# Side-chain swaps in a minibinder for a Flavobacterium T9SS sorting domain

A protein face built largely from β-strands poses an awkward chemical problem. This one set hydrophobic side chains beside threonine, glutamine and charged groups, so a binder had to cover the nonpolar surface without leaving polar neighbours buried and unpaired. The target was a T9SS type A sorting domain-containing protein from Flavobacterium sp., and the binder was a 94-residue miniprotein. Every structure and binding outcome here was computed, not measured.

Target sequence: LSTNSFMTEALTVSPNPAQTHFTLSGGQAMHYTLYTLTGGWVSEGELTADSRTVSVVGLAPGVYLLALETEGLQQTVKVVVAP

Starting binder: QKFKKFKIKLKKGPMTAFFDPDLNVLLIFNGKNPGAFILPLDENEAKKIKTPKDAEKLLTLIMEKLGYKIKILKPSKFNPIQQQYIVYFEVEKQ

In the starting model, the binder's Phe18 and Phe29 lay against the target strand carrying Gln74, while its Leu27 and Ile38 met target Leu65. Binder Asp20 and Asp22 formed salt bridges with target Lys78. Each step swapped binder residues in the running best, initially this design.

## Leu23Ile, Phe29Lys and Asn33Arg

The Leu23Ile, Phe29Lys and Asn33Arg variant was predicted to bind worse than the start and was dropped. It could not be placed reliably on the target. Leu23 had rested on target Leu37, Val63 and Lys78, Phe29 on target Ala67, Leu68 and Gln74, and Asn33 had hydrogen-bonded to target His31. Lysine may have suited the partly nonpolar patch poorly, but the swaps were not tested separately.

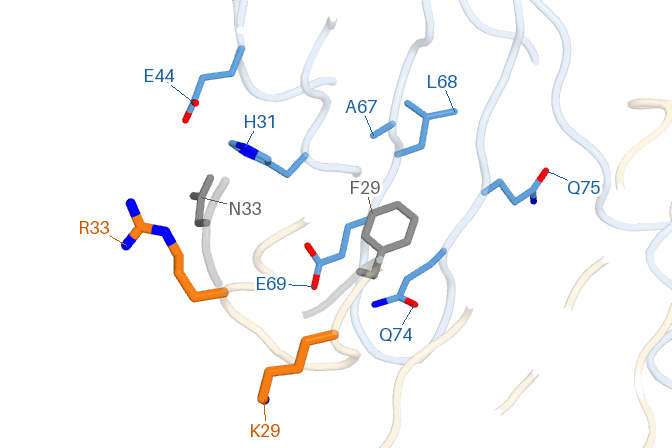
Phe29Lys and Asn33Arg laid onto the earlier pose near target His31, Ala67 and Gln74, with old side chains gray, new ones orange and target residues blue. Here and below, any dashes link polar atoms that lie close in one sampled model; the text counts only contacts that most of the models share.

## Leu39His

Predicted binding after Leu39His was reduced, and the swap was not kept. The binder's loop leucine had made no consistent target contact, yet the histidine variant had no dependable pose. The contacts did not explain the loss.

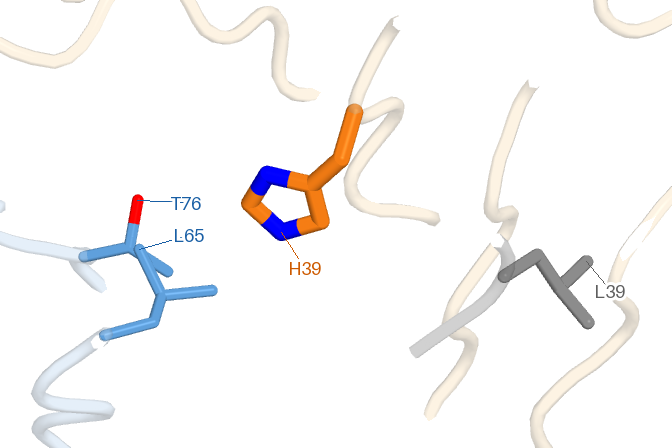
Leu39His laid onto the earlier pose, with target Leu65 and Thr76.

## Phe18Tyr, Asp22Gln and Val25Gln

Once Phe18Tyr, Asp22Gln and Val25Gln were introduced, the modelled interaction weakened sharply, and no convincing complex emerged. The swaps added a hydroxyl to the ring lying on target Gln74, Gln75 and Thr76, removed a charge paired with target Lys78, and put an amide where valine had grazed target Leu37 and Leu65. Any could have contributed, and all were discarded.

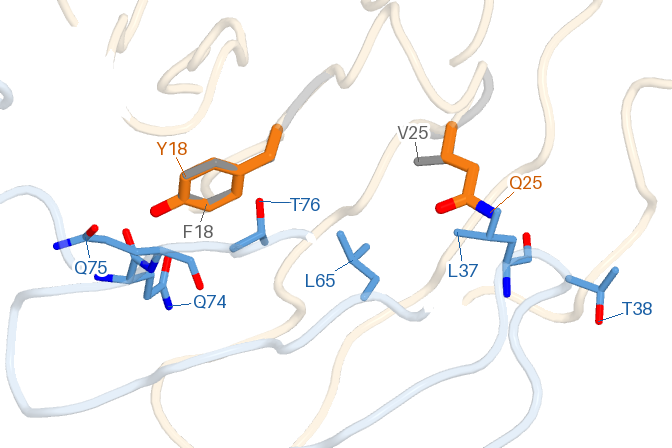
Phe18Tyr and Val25Gln laid onto the earlier pose, with target Leu37, Leu65, Gln74 and Thr76.

## Asp20Lys, Leu23Arg and Ile38Val

Comparing Asp20Lys, Leu23Arg and Ile38Val with the running best gave a large predicted advantage to the running best. The variant's pose was unresolved. Asp20 and Leu23 had both touched target Lys78, so two new positive charges there may have been repelled. Valine also shortened a side chain that had rested on target Tyr35, Gly39 and Leu65.

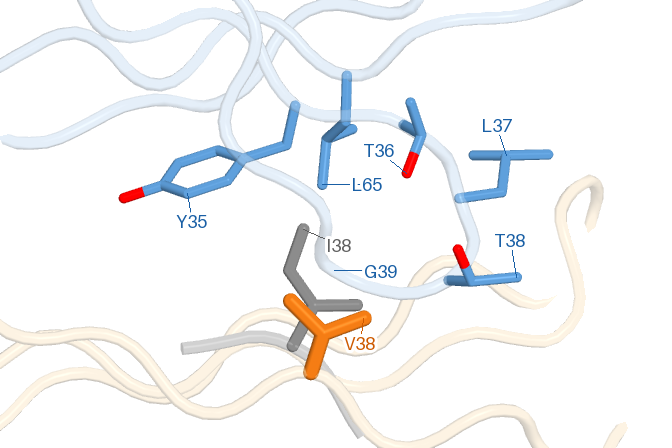
Ile38Val laid onto the earlier pose, with target Tyr35, Gly39 and Leu65.

## Val25Thr, Pro34Ala and Asn79Asp

The computed outcome of Val25Thr, Pro34Ala and Asn79Asp was a large loss of binding, with no trustworthy pose, so the starting design stayed. All three original residues had only brushed the target, leaving little to explain the result. Replacing proline may have loosened a binder loop near target Tyr35 and Trp41, though the new hydroxyl or charge could also have mattered.

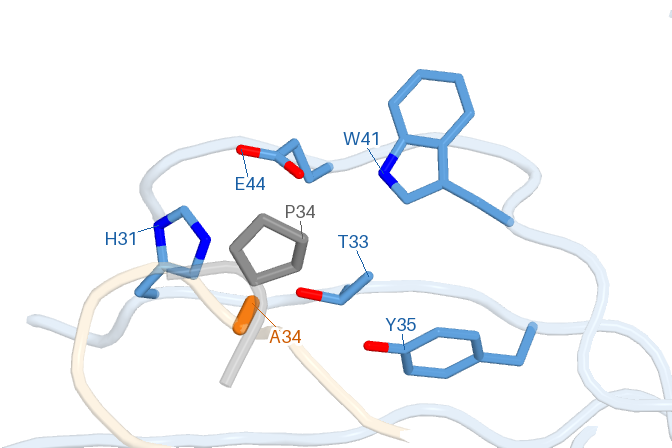
Pro34Ala with target Thr33, Tyr35, Trp41 and Glu44.

## Phe29Leu

The Phe29Leu variant was predicted to bind about as well as the running best and was not adopted. Leucine kept the ring's contacts with target Ala67 and Gln74 but did not reach Leu68. Binder Lys32 gained a backbone hydrogen bond to target Glu69, while contacts with target His31, Tyr35 and Thr76 were lost elsewhere. A smaller hydrophobic side chain apparently sufficed here.

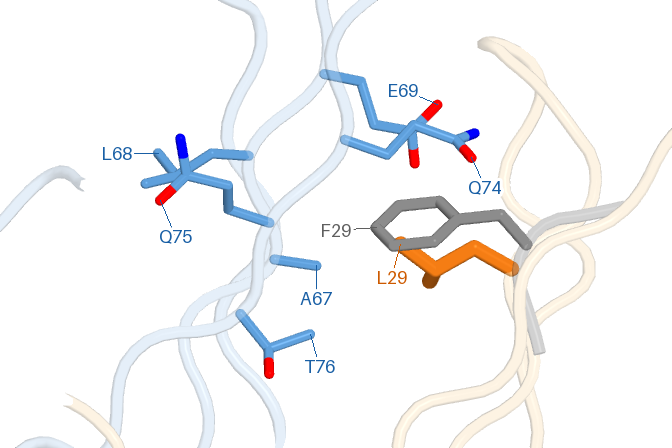
Phe29Leu with target Ala67, Leu68, Glu69 and Gln74.

## Phe18Val

Predicted binding after Phe18Val was greatly improved, and the variant became the running best. Phenylalanine had covered target Gln74, Gln75 and Thr76, whereas valine only skimmed Thr76. Binder Thr16 now packed against target Gln74, although binder Leu27 and Ile38 came away from target Leu65 and binder Asn33 stopped packing on target His31.

The gain thus came with less contact at the swapped position. The ring may have crowded this polar stretch, and β-branched valine also suits a strand.

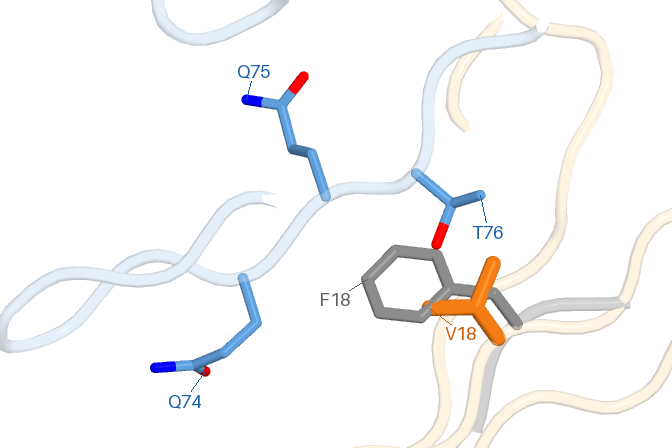
Phe18Val with target Gln74, Gln75 and Thr76.

## Phe29Ser, Ile81Ser and Gln82Glu

With Phe29Ser, Ile81Ser and Gln82Glu in place, the modelled interaction became much weaker, and the set was dropped. No credible pose remained. The serines removed nonpolar bulk that had covered target Ala67 and Leu68 at one site and Met7 and Ala10 at another. Gln82 had hydrogen-bonded to the backbone of target Lys78, and glutamate lacks its side-chain donor. Any of these could have been costly.

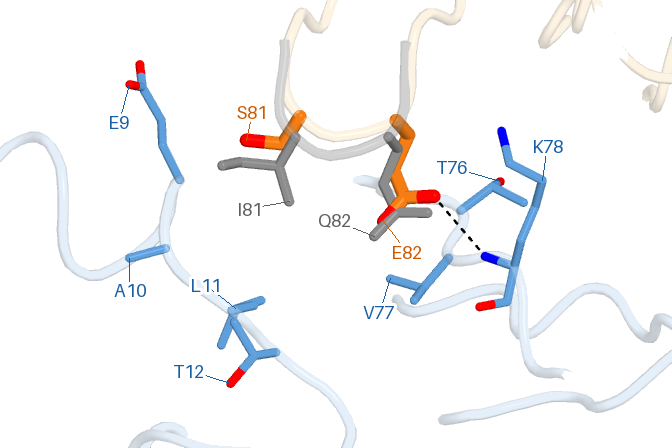
Gln82Glu and Ile81Ser with target Ala10, Leu11, Val77 and Lys78.

## Phe29Met, Phe37Tyr and Ile38Ala

Against Phe29Met, Phe37Tyr and Ile38Ala, the running best held a wide predicted advantage and stayed. The variant's position on the target was uncertain. Only Phe29 had made substantial contact, spanning target Ala67 to Glu69, Gln74 and Gln75. Since leucine had been tolerated there, losing the ring was not an obvious explanation, and the other swaps may have disturbed the binder's third strand.

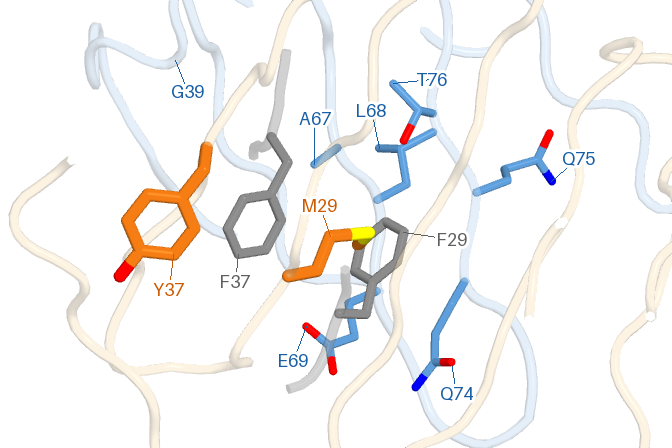
Phe29Met and Phe37Tyr with target Gly39, Ala67, Glu69 and Gln74.

## Leu27Phe, Phe37Leu and Leu39His

Leu27Phe, Phe37Leu and Leu39His produced a predicted gain in binding, and all three were carried forward. Leu27 had only grazed target Tyr35, Ala67 and Thr76, but phenylalanine packed against all of them and Leu65. Binder positions 37 and 39 had lacked stable contacts. Now the leucine met target Gly39, and the histidine hydrogen-bonded to the backbone of target Leu37. Target Thr76 also gained packing from binder Val18 and Phe29 and a hydrogen bond from binder Gln84.

The new ring plausibly filled spare room, though no swap could be credited alone. Leu39His had been unfavourable by itself in the starting design, so its effect may have depended on its neighbours, or been outweighed.

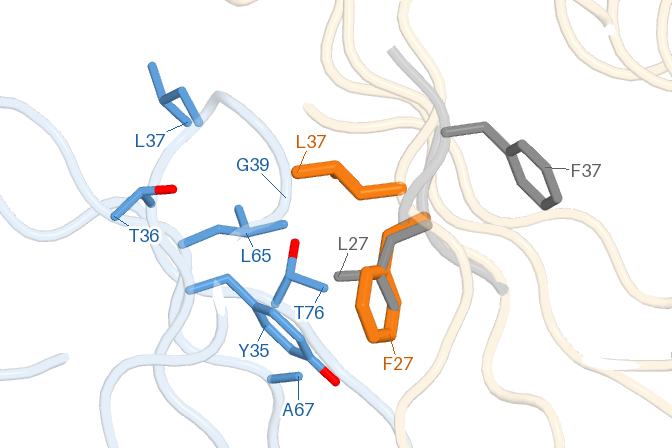
Leu27Phe and Phe37Leu with target Tyr35, Gly39, Leu65, Ala67 and Thr76.

## Thr16Gln

The Thr16Gln variant was expected to bind far worse and was rejected. Glutamine still touched target Gln74 but lost threonine's hydrogen bond to it. Binder Leu23 and His39 also lost packing and a hydrogen bond, respectively, to target Leu37, and binder Phe29 left target Thr76. A regained salt bridge from binder Asp22 to target Lys78 did not compensate. The short hydroxyl side chain probably fitted the spacing better than a long, flexible amide.

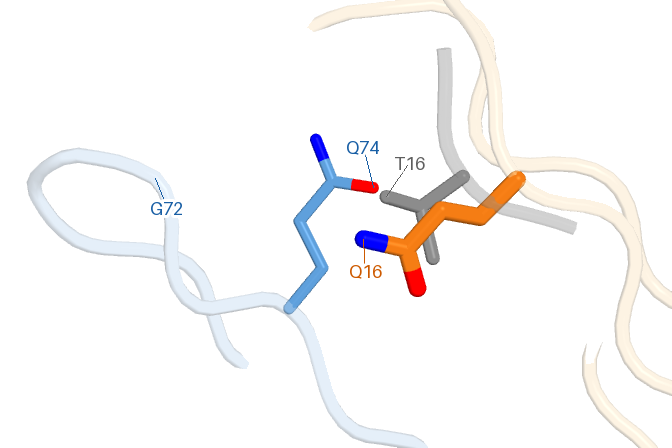
Thr16Gln with target Gly72 and Gln74.

## Gln84Ala

Modelled binding after Gln84Ala fell steeply, so glutamine was retained. Alanine could not replace its hydrogen bond to target Thr76 and made no lasting contact. Binder Asn79 and Ile86 also left target Phe6, while binder Leu37 gained packing on target Tyr35. Thr76, already approached by hydrophobic side chains, seemed to need a polar partner too.

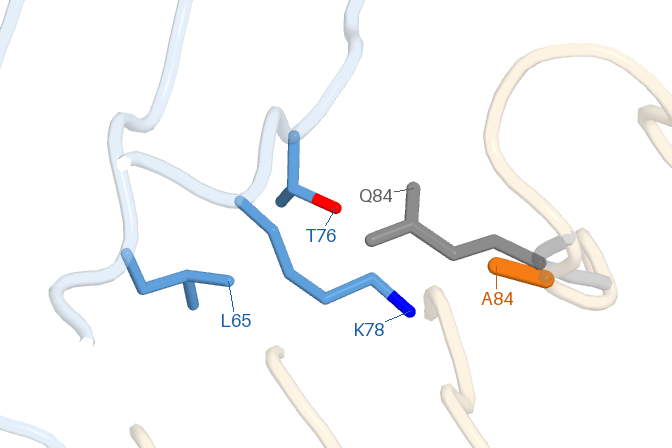
Gln84Ala with target Leu65, Thr76 and Lys78.

## Gly31Lys

Once Gly31Lys was introduced, the predicted interaction weakened greatly, and the swap was discarded. Glycine had made no regular contact, whereas lysine lay against target Glu69 and the binder shifted. Contacts with target Tyr35, Thr38 and Gln75 appeared, but hydrogen bonds from binder Thr16 to target Gln74 and binder Gly35 to target Tyr35 vanished. The loop may have needed glycine's backbone freedom more than a charge beside glutamate.

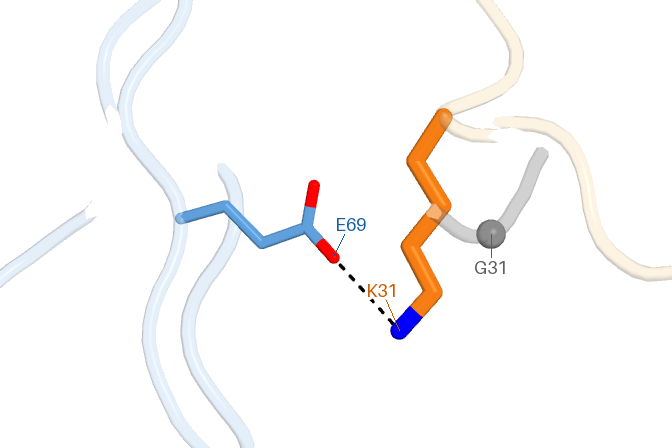
Gly31Lys with target Glu69.

## Phe27Lys, Lys77Gln and Gln82Arg

The comparison of Phe27Lys, Lys77Gln and Gln82Arg with the running best strongly favoured the running best in prediction. No reliable complex was found. Lysine put a charge where the ring had covered target Tyr35, Leu65 and Ala67, a plausible penalty. However, the variant also replaced Lys77, which had lain on target Phe6, and Gln82, which had bonded to the backbone of target Lys78.

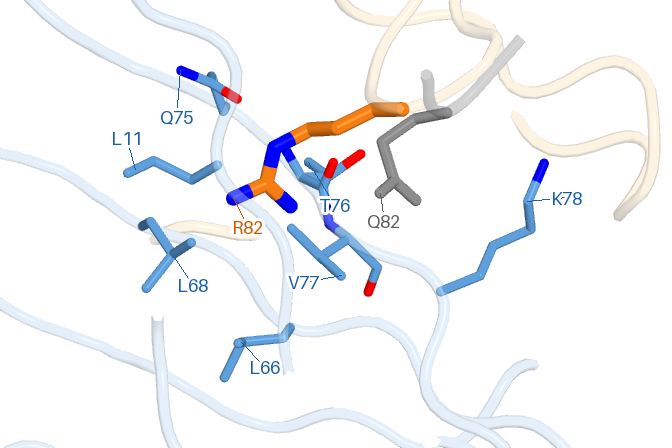
Gln82Arg laid onto the earlier pose, with target Leu11, Val77 and Lys78.

## Phe27Trp, Leu37Phe and Phe78Arg

The predicted outcome of Phe27Trp, Leu37Phe and Phe78Arg was a large loss of binding, without a well-defined pose, and none was kept. Larger rings may have overfilled the spaces beside target Tyr35, Leu65 and Gly39. Arginine also added charge where the binder had lightly touched target Phe6, so bulk was not the only suspect.

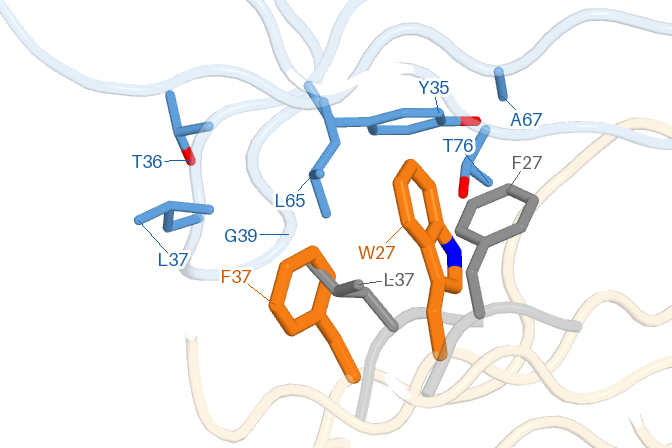
Phe27Trp and Leu37Phe with target Tyr35, Gly39, Leu65 and Ala67.

## Phe78Leu

The Phe78Leu variant was predicted to bind better and became the running best. Phenylalanine had only brushed target Phe6, and leucine made no persistent contact. The interface offered no explanation, though packing within the binder may have changed.

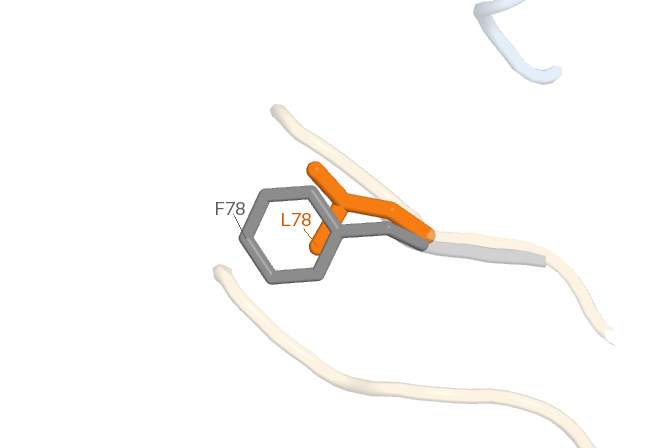
Phe78Leu, with no target residue close enough to be drawn.

## Asn79Ala

Computed binding after Asn79Ala was much reduced, so asparagine stayed. Its light contacts with target Ala10 and Gln75 disappeared. Binder Gln82 also lost its hydrogen bond to the backbone of target Leu11, and binder Leu23 left target Val63. Asparagine may have helped position the following loop.

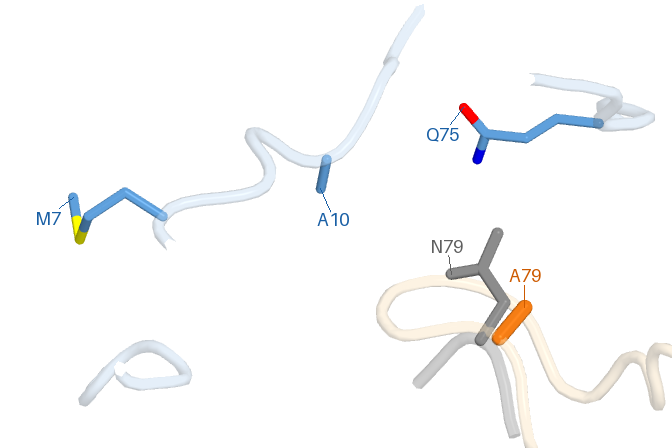
Asn79Ala with target Met7, Ala10 and Gln75.

## The final design and what the target wanted

The best design overall carried Phe18Val, Leu27Phe, Phe37Leu, Leu39His and Phe78Leu. It had a confidently modelled interface and was predicted to bind far better than the start.

Final binder: QKFKKFKIKLKKGPMTAVFDPDLNVLFIFNGKNPGALIHPLDENEAKKIKTPKDAEKLLTLIMEKLGYKIKILKPSKLNPIQQQYIVYFEVEKQ

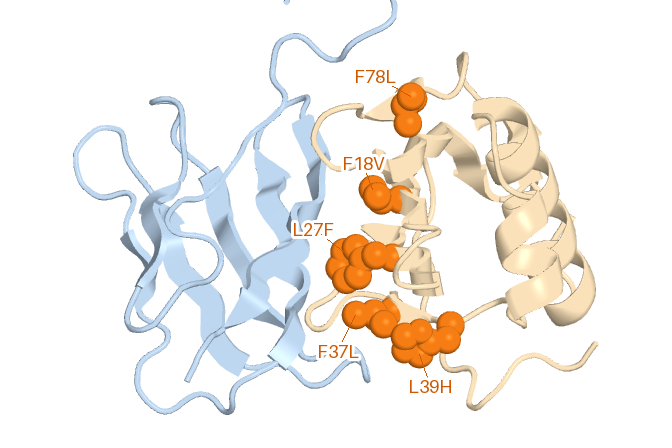
The whole final complex, with the target pale blue, the binder pale orange and side chains that differ from the start as orange spheres.

The predictions favoured hydrophobic cover over target Tyr35, Leu65 and Ala67, supplied by binder Phe27 and Phe29, with leucine tolerated at position 29 in the starting design. Binder Leu37 met target Gly39 and Leu65, Leu23 covered target Leu37 and Val63, and Ile81 rested on target Ala10. Smaller hydrophobic residues were preferred to phenylalanine at binder positions 18 and 78.

Around that packing, the models favoured neutral hydrogen-bonding side chains: binder Thr16 for target Gln74, and Gln84 for target Thr76. Binder Gln82 and His39 bonded to the target backbone, though neither was shown to help by itself. The starting salt bridges to target Lys78 were absent from the final interface.

The predictions argued against lengthening binder Thr16, trimming Gln84 or Asn79 to alanine, or putting lysine in place of Gly31. Less certainly, because those swaps came in groups, they also disfavoured charges on the hydrophobic patch, positive residues beside target Lys78 and a ring larger than phenylalanine at binder position 27.